# A helical minibinder against ribosomal protein uL10

The target was large ribosomal subunit protein uL10 from Chloroflexota.

Target sequence: MPTERKIKQVEMLQDKLDRCSIAVATNPTGVDVNGMNEIRSKLRELNIEYKVVKNTLSYIAAEHADRSGLRDVVKGPTALAFGYGDPTEVAKALEEYIRVNRSPLNIIGALMDNRALNKEQVYQLATLPSKPEIISKMLGSLQSPISKLVGCLQNPMVGLVSTLDNTLRGLVTVIDQRAQQLQDK

Starting binder: SKRAVLRALKAYARFRFRQLERRVRRRTRRRLSRAEQRELLQIVERPKRRSLREIERRVNRDL

Co-folded model of the target and the binder:
Amino acid sequence: MPTERKIKQVEMLQDKLDRCSIAVATNPTGVDVNGMNEIRSKLRELNIEYKVVKNTLSYIAAEHADRSGLRDVVKGPTALAFGYGDPTEVAKALEEYIRVNRSPLNIIGALMDNRALNKEQVYQLATLPSKPEIISKMLGSLQSPISKLVGCLQNPMVGLVSTLDNTLRGLVTVIDQRAQQLQDK
Amino acid sequence: SKRAVLRALKAYARFRFRQLERRVRRRTRRRLSRAEQRELLQIVERPKRRSLREIERRVNRDL
């Protein structure tokens, strides 16, 4: 029979998995208490929550959050980094920390949009430009074929992000109006 | 690479739609029935799919 403490831990993990954009799994073996505190502090500065998990509880929480793919990622001793913003920022933060501090922390994989990523894919994600950097690289390339196309129209990737933002804003309006109609009945 | 940029942009888009869906659930949980919440969430589905397809099309064309 699960304890009240285990039930609360599952509920907390479920909430984080439901809210997160990405959960990066790491093996903290070899990282001492000071190192764990340092990692946790640096990640918190970026609004990334870092938590050592019991795998069994994480599997239960993932099932409840409709994130069953987590079981393909969480294997062995695991701490999860939960990101709520740009998934590339989470991967970059972990890659940078490991490289700069020569940390024994090992990236296992990640779950992003219910899709499991392996270690190599997380490192590839870390190399991607962030949302502002993607825009900057598209505009600032002097000789790229994409620069030539942008020169006549706006940067197509900026336009794509703007179109997405406009779509989401329009959806908020439509949903709020419909929700009010339903509530007034 | 093109593939990596595509993956990142689609992940970003999915994240933004997930945020919207969670916001809808939170803001209506005590005001609307589960069936009514489901109706609201269905409004999101077609625009979400269209946006993901557009990202794929534009990245393939422009990169």

All structures and binding effects described here were computed, not measured.

## The flanks and core of the helices

The first step combined E39R and R58F in the binder's second helix. E39 had formed a salt bridge with target R178, while R58 had hydrogen-bonded to the backbone of target P156 and rested against L160. Basically, the pair pushed predicted binding downward. F58 lay against target P156, M157 and L160, but R39 only grazed L182, which binder E36 and L40 no longer touched. The added nonpolar contact apparently did not repay the lost polar bonds, and the starting design remained the template.

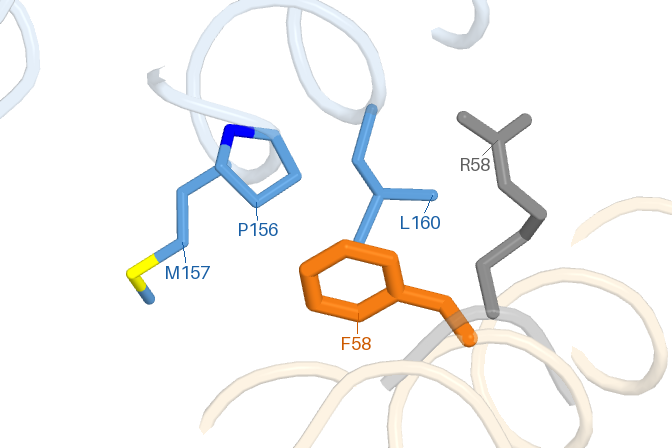
R58F beside target P156, M157 and L160, with the old side chain gray, the new one orange and target residues blue. Throughout, dashed lines are the polar contacts of just the one model drawn; only those that persist from model to model count as bonds in the text.

Y12W and Q19L came next, in the first helix. Y12 had leaned on target K131 and L164, and Q19 had brushed Y84. Checked in silico, the pair looked like a downgrade. W12 additionally reached target V161, while L19 stayed peripheral. The binder shifted, parting its A13 from target L164 and its F15 from S21, perhaps to accommodate the larger ring.

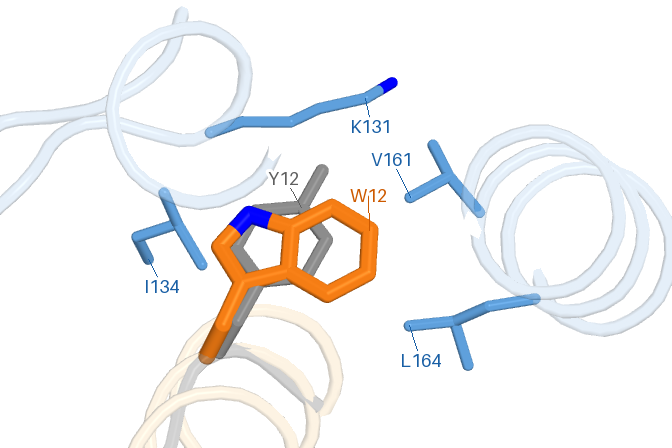
Y12W near target K131, V161 and L164, with the old binder laid onto the new pose.

The following step paired F17L with S51G. F17 had sat among target L164, L168 and L171, whereas S51, in the second helix, had skimmed L164 and T167. Within the binder, these changes sharply decreased predicted affinity. No reliable binding arrangement emerged. Leucine may have been too small to span that patch, and glycine may have loosened the helix.

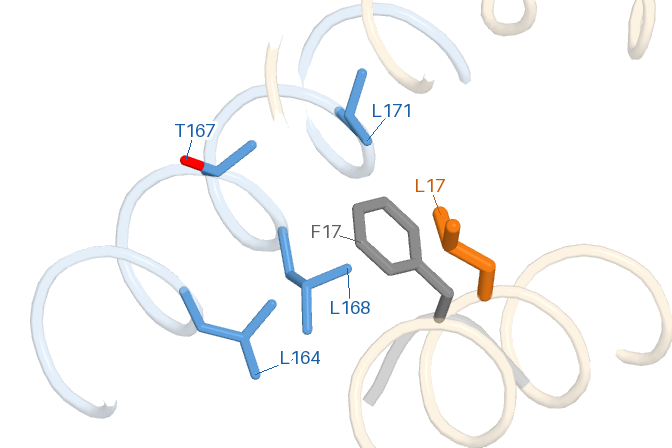
F17L beside target L164, L168 and L171.

## Position 18 and the turn between the helices

R18F was combined with E36F. R18, in the first helix, had made a salt bridge with target D113, despite the like charge of target R67 nearby. E36, early in the second helix, had touched target L182. The model indicated impaired binding. The binder moved, and F36 still met L182, but F18 found no lasting partner. Losing the salt bridge was a plausible cost.

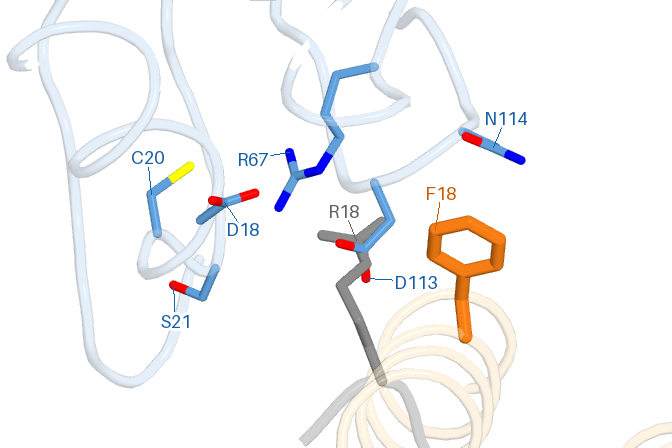
R18F near target S21, R67 and D113.

R18Q and E36I replaced the same partners of target D113 and L182. In the predictions, this pair seemed to hurt binding badly. The complex could not be modelled with confidence. Glutamine is polar but neutral, so it too would have given up the charge pairing, although I36 may have shared the blame.

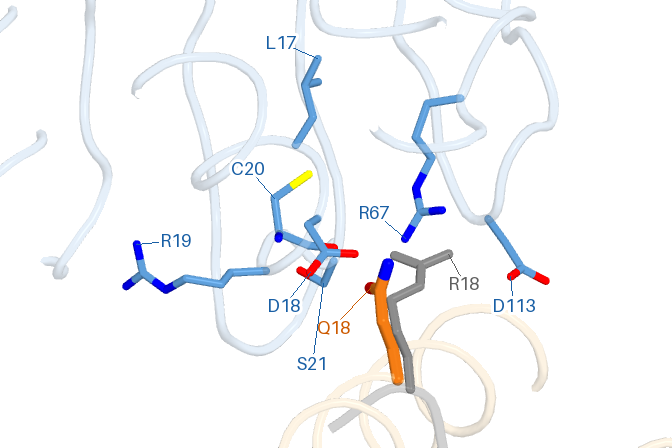
R18Q near target R67 and D113, with the variant laid onto the earlier design's pose.

R31H then accompanied E36L. R31, in the connecting loop, had hydrogen-bonded to target Q183 and lain against it, and E36 had met L182. Once both mutations were in the sequence, expected affinity was lower. The binder's placement was uncertain. Histidine may have lacked arginine's reach. Every nonpolar replacement of E36 had now appeared in a poorer design, though never alone.

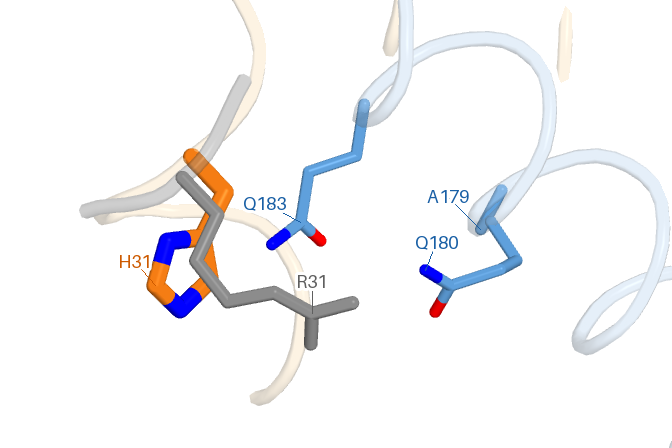
R31H beside target A179, Q180 and Q183.

## The first helix and its N-terminal tip

F15Y and R23M both altered the first helix. F15 had rested on target S21 and G85, while R23 had had no consistent partner. Basically, the pair pushed predicted binding upward, and both mutations entered the template. Y15 kept S21, reached target D86 and P87, and hydrogen-bonded to the backbone of G85. M23 settled on target V172, and binder A4, V5 and R7 gained contacts with target Q121, M157 and A116, respectively. A hydroxyl suited to an exposed loop backbone and a flexible nonpolar chain beside a valine could each have helped.

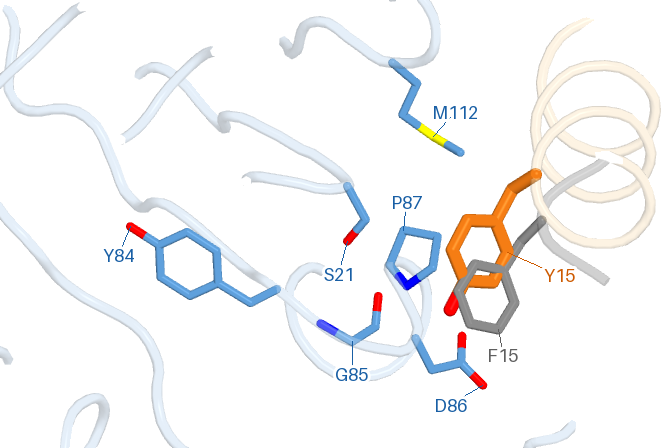
F15Y beside target S21, G85, D86 and P87.

At the tip, S1N was joined by A4Y. S1 had hydrogen-bonded to target E120 through both backbone and side chain, and A4 had nestled against E120 and Q121. Checked in silico, this looked like a step down in binding. The binder was repositioned, with N1 unengaged and Y4 against target C152, and binder V5 and R7 lost contacts too. Tyrosine may have been too bulky for the place alanine had occupied.

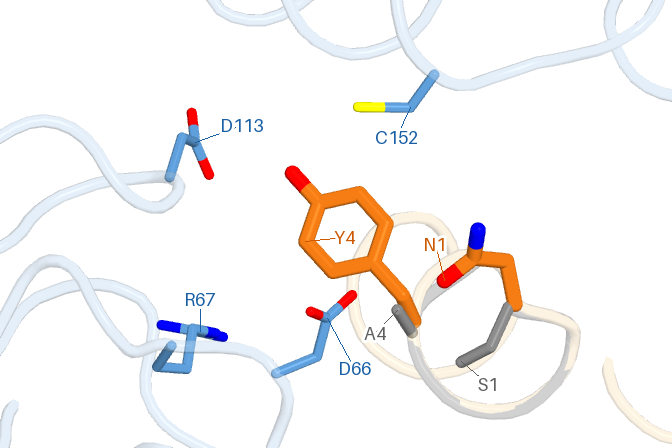
A4Y and S1N with target D66, R67, D113 and C152, the old binder laid onto the new pose.

## The face along the target's C-terminal helices

L9V and L40E changed a leucine in each helix. L9 had touched target L128, while L40 had fitted among I175, R178, A179 and L182. Within the binder, the changes greatly decreased computed affinity. No dependable complex resulted. A carboxylate would be costly to bury in the largely nonpolar site of L40, even beside an arginine, and valine would shorten the reach of position 9.

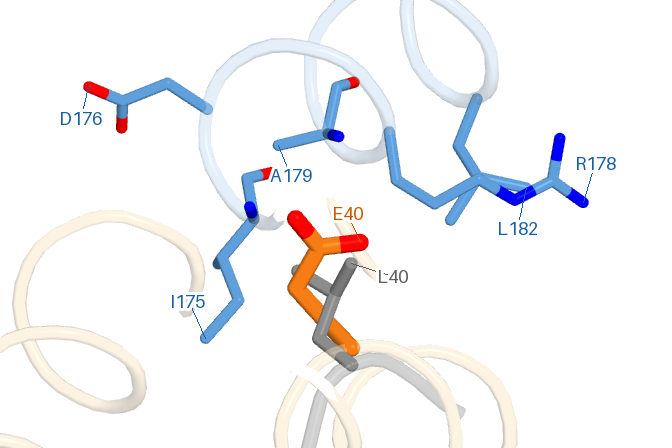
L40E among target I175, R178, A179 and L182, with the variant laid onto the earlier design's pose.

The next step introduced R30G and P47Q. R30, in the loop, had made no stable contact, and P47, within the second helix, had touched target L171. The model indicated improved binding, and both mutations were carried forward. G30 remained unengaged, while Q47 met target T167 as well as L171. Binder V44 gained target L171 and I175, although binder L20, V24 and I43 lost some packing. Removing proline may have regularized the helix, and glycine may have eased the turn.

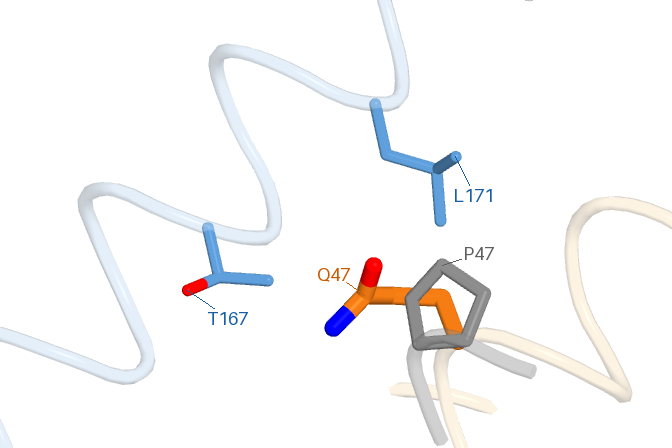
P47Q beside target T167 and L171.

L9V returned, this time with E39L. In the current template, L9 had contacted target L128 and M157, and E39 had paired with R178. The mutations seemed to hurt predicted binding severely. V9 touched target M157 and L160 but lost L128, and L39 made no persistent contact. Both setbacks involving E39 had removed its salt bridge, and both involving L9 had shortened it, suggesting that each residue was useful.

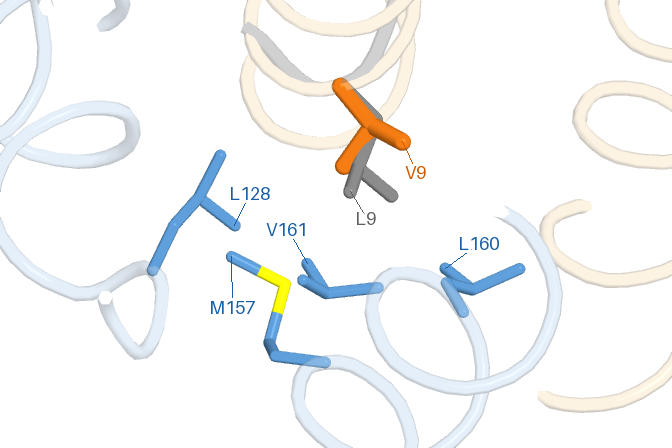
L9V among target L128, M157, L160 and V161.

Y12I was tested with I55W. Y12 had by now lodged against target T88, L128 and L164, whereas I55, in the second helix, had only a glancing contact with L160. With these in the sequence, expected affinity was much lower. The model found no trustworthy placement. Since tryptophan at position 12 had also accompanied a decline, the site may have suited tyrosine's particular shape, but crowding by W55 was also possible.

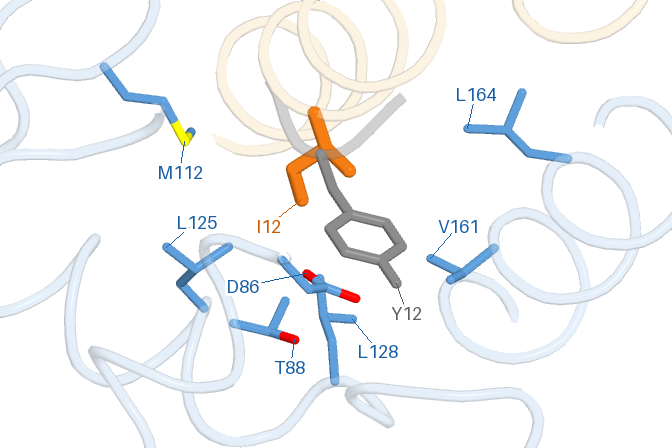
Y12I near target T88, L128 and L164.

S1Q and Q47I followed. S1 had hydrogen-bonded to target E120, and Q47 had lain across T167 and L171. Basically, the pair drove predicted binding far downward. With no credible bound structure, contacts could not explain the result. Longer amides may have fitted poorly at the tip, given the earlier S1N step, and branched isoleucine may have lacked glutamine's flexibility.

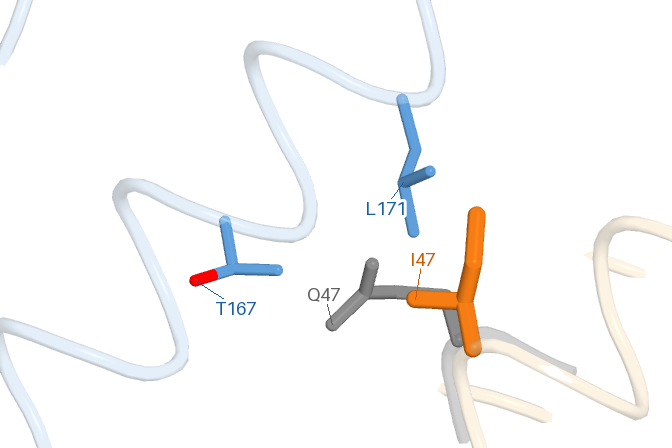
Q47I beside target T167 and L171.

M23V was paired with R31L. M23 had covered target V172, and R31 had hydrogen-bonded to Q183. Checked in silico, these looked like a major downgrade. The binder shifted, leaving V23 against target M138 and L31 only brushing Q183, while binder S1 and A4 lost contacts with target E120. Shortening position 23 and removing the loop's hydrogen bond could each have loosened the original arrangement.

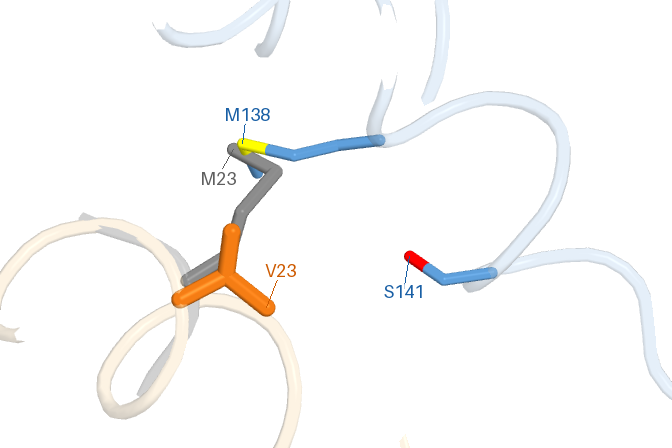
M23V near target M138 and S141, with the old binder laid onto the new pose.

## Polar edges and neighboring nonpolar patches

V5L and R16F changed the first helix. V5 had touched target Q124 and M157, while R16 had formed a salt bridge with D165 and lain along L168. Within the binder, the pair strongly decreased modelled affinity. L5 kept only M157, and F16 only L168. Binder Y12 and F17 both lost target L164, and F17 also lost L171. The salt bridge may have helped hold these rings in place.

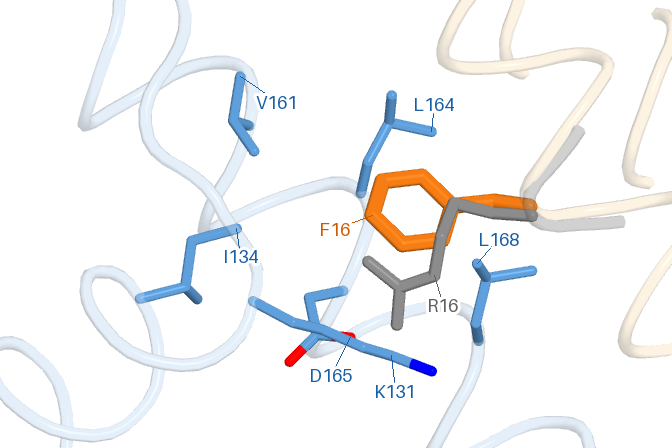
R16F near target K131, D165 and L168.

V5K and R18K altered the same helix. V5 had met target Q124 and M157, and R18 had paired with D113. The model indicated stronger binding, and this design became the template. K5 retained both neighbors, K18 preserved the salt bridge, and binder L9 added target L160. So small a change in contacts did not clearly explain the gain. Still, lysine kept the positive charge that phenylalanine and glutamine had removed at position 18, and at position 5 it kept the Q124 contact that leucine had lost.

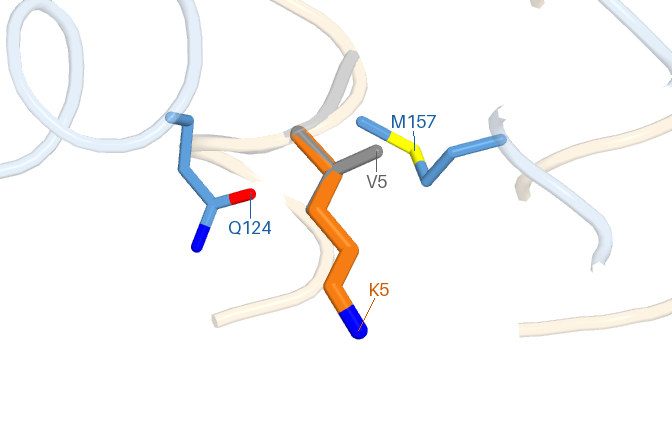
V5K beside target Q124 and M157.

I43Y was combined with L63F. I43, in the second helix, had rested on target I175, and the terminal L63 on P156. By prediction, the pair seemed to hurt binding. Y43 spread across target L171, V174 and I175, and F63 added M157. Binder L20 and V24 also gained contacts, but F17, L40 and V44 lost target L164, I175 and L171, respectively. The larger rings may have displaced more useful packing than they supplied.

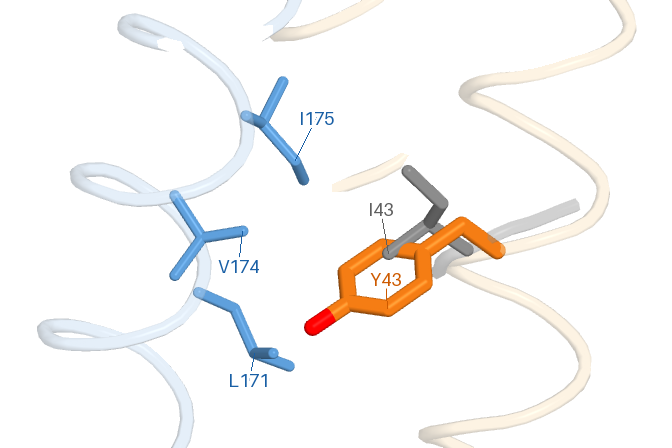
I43Y beside target L171, V174 and I175.

R16E was then paired with F17L. R16 had bridged to target D165 and touched L168, with the like-charged K131 nearby, and F17 had spanned L164, L168 and L171. Once both were in the sequence, predicted affinity was far lower. No convincing complex was obtained. Glutamate would have faced D165 with a like charge, which any attraction to K131 might not have offset. F17L had now featured in two steep declines, each with a different partner.

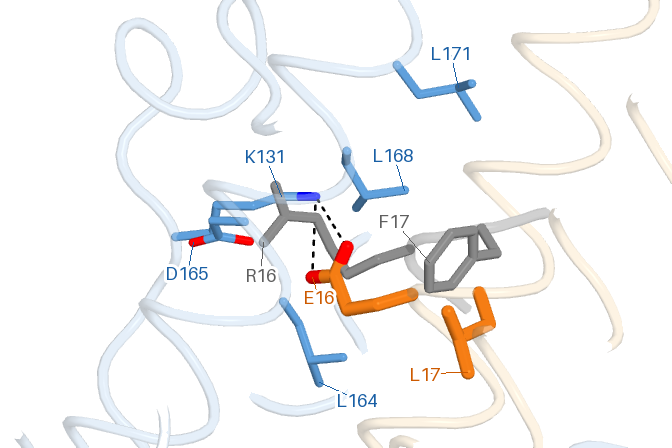
R16E and F17L beside target K131, L164, D165, L168 and L171.

## What the target asks of a binder

The best design carried V5K, F15Y, R18K, R23M, R30G and P47Q. Its predicted binding was far better than that of the starting design, and its interface was modelled with confidence.

Final binder: SKRAKLRALKAYARYRFKQLERMVRRRTRGRLSRAEQRELLQIVERQKRRSLREIERRVNRDL

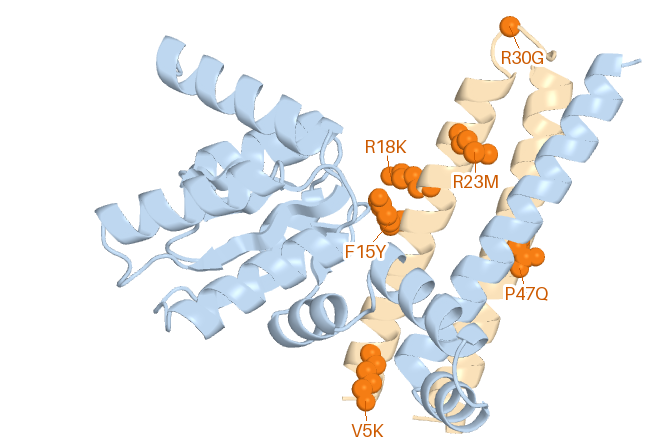
The final complex, with the target pale blue, the binder pale orange and side chains that differ from the start shown as orange spheres.

Because mutations came in pairs, preferences at single positions remained inferences. The predictions favored a well-fitted nonpolar face against the target's helices: binder L9 on target L128, M157 and L160, Y12 on T88, L128 and L164, F17 across L164, L168 and L171, and L40 among I175, A179 and L182. Binder M23 covered target V172, with I43, V44 and a flexible Q47 completing the surface.

Around that face, they favored positive side chains at binder positions 16 and 18 for target D165 and D113, and a negative one at 39 for target R178. Hydrogen bonds ran from binder S1 to target E120, from Y15 to the backbone around target G85 and D86, and from R31 to target Q183. The best design also kept a small residue at position 4 and glutamate at 36, with lysine at 5 and glycine in the turn.

The predictions disfavored designs that removed or reversed the paired charges, shortened L9 or F17, or put a charge at position 40. They also disfavored those with added aromatic bulk at positions 4, 12, 43, 55, 58 or 63, even where the larger ring touched more of the target.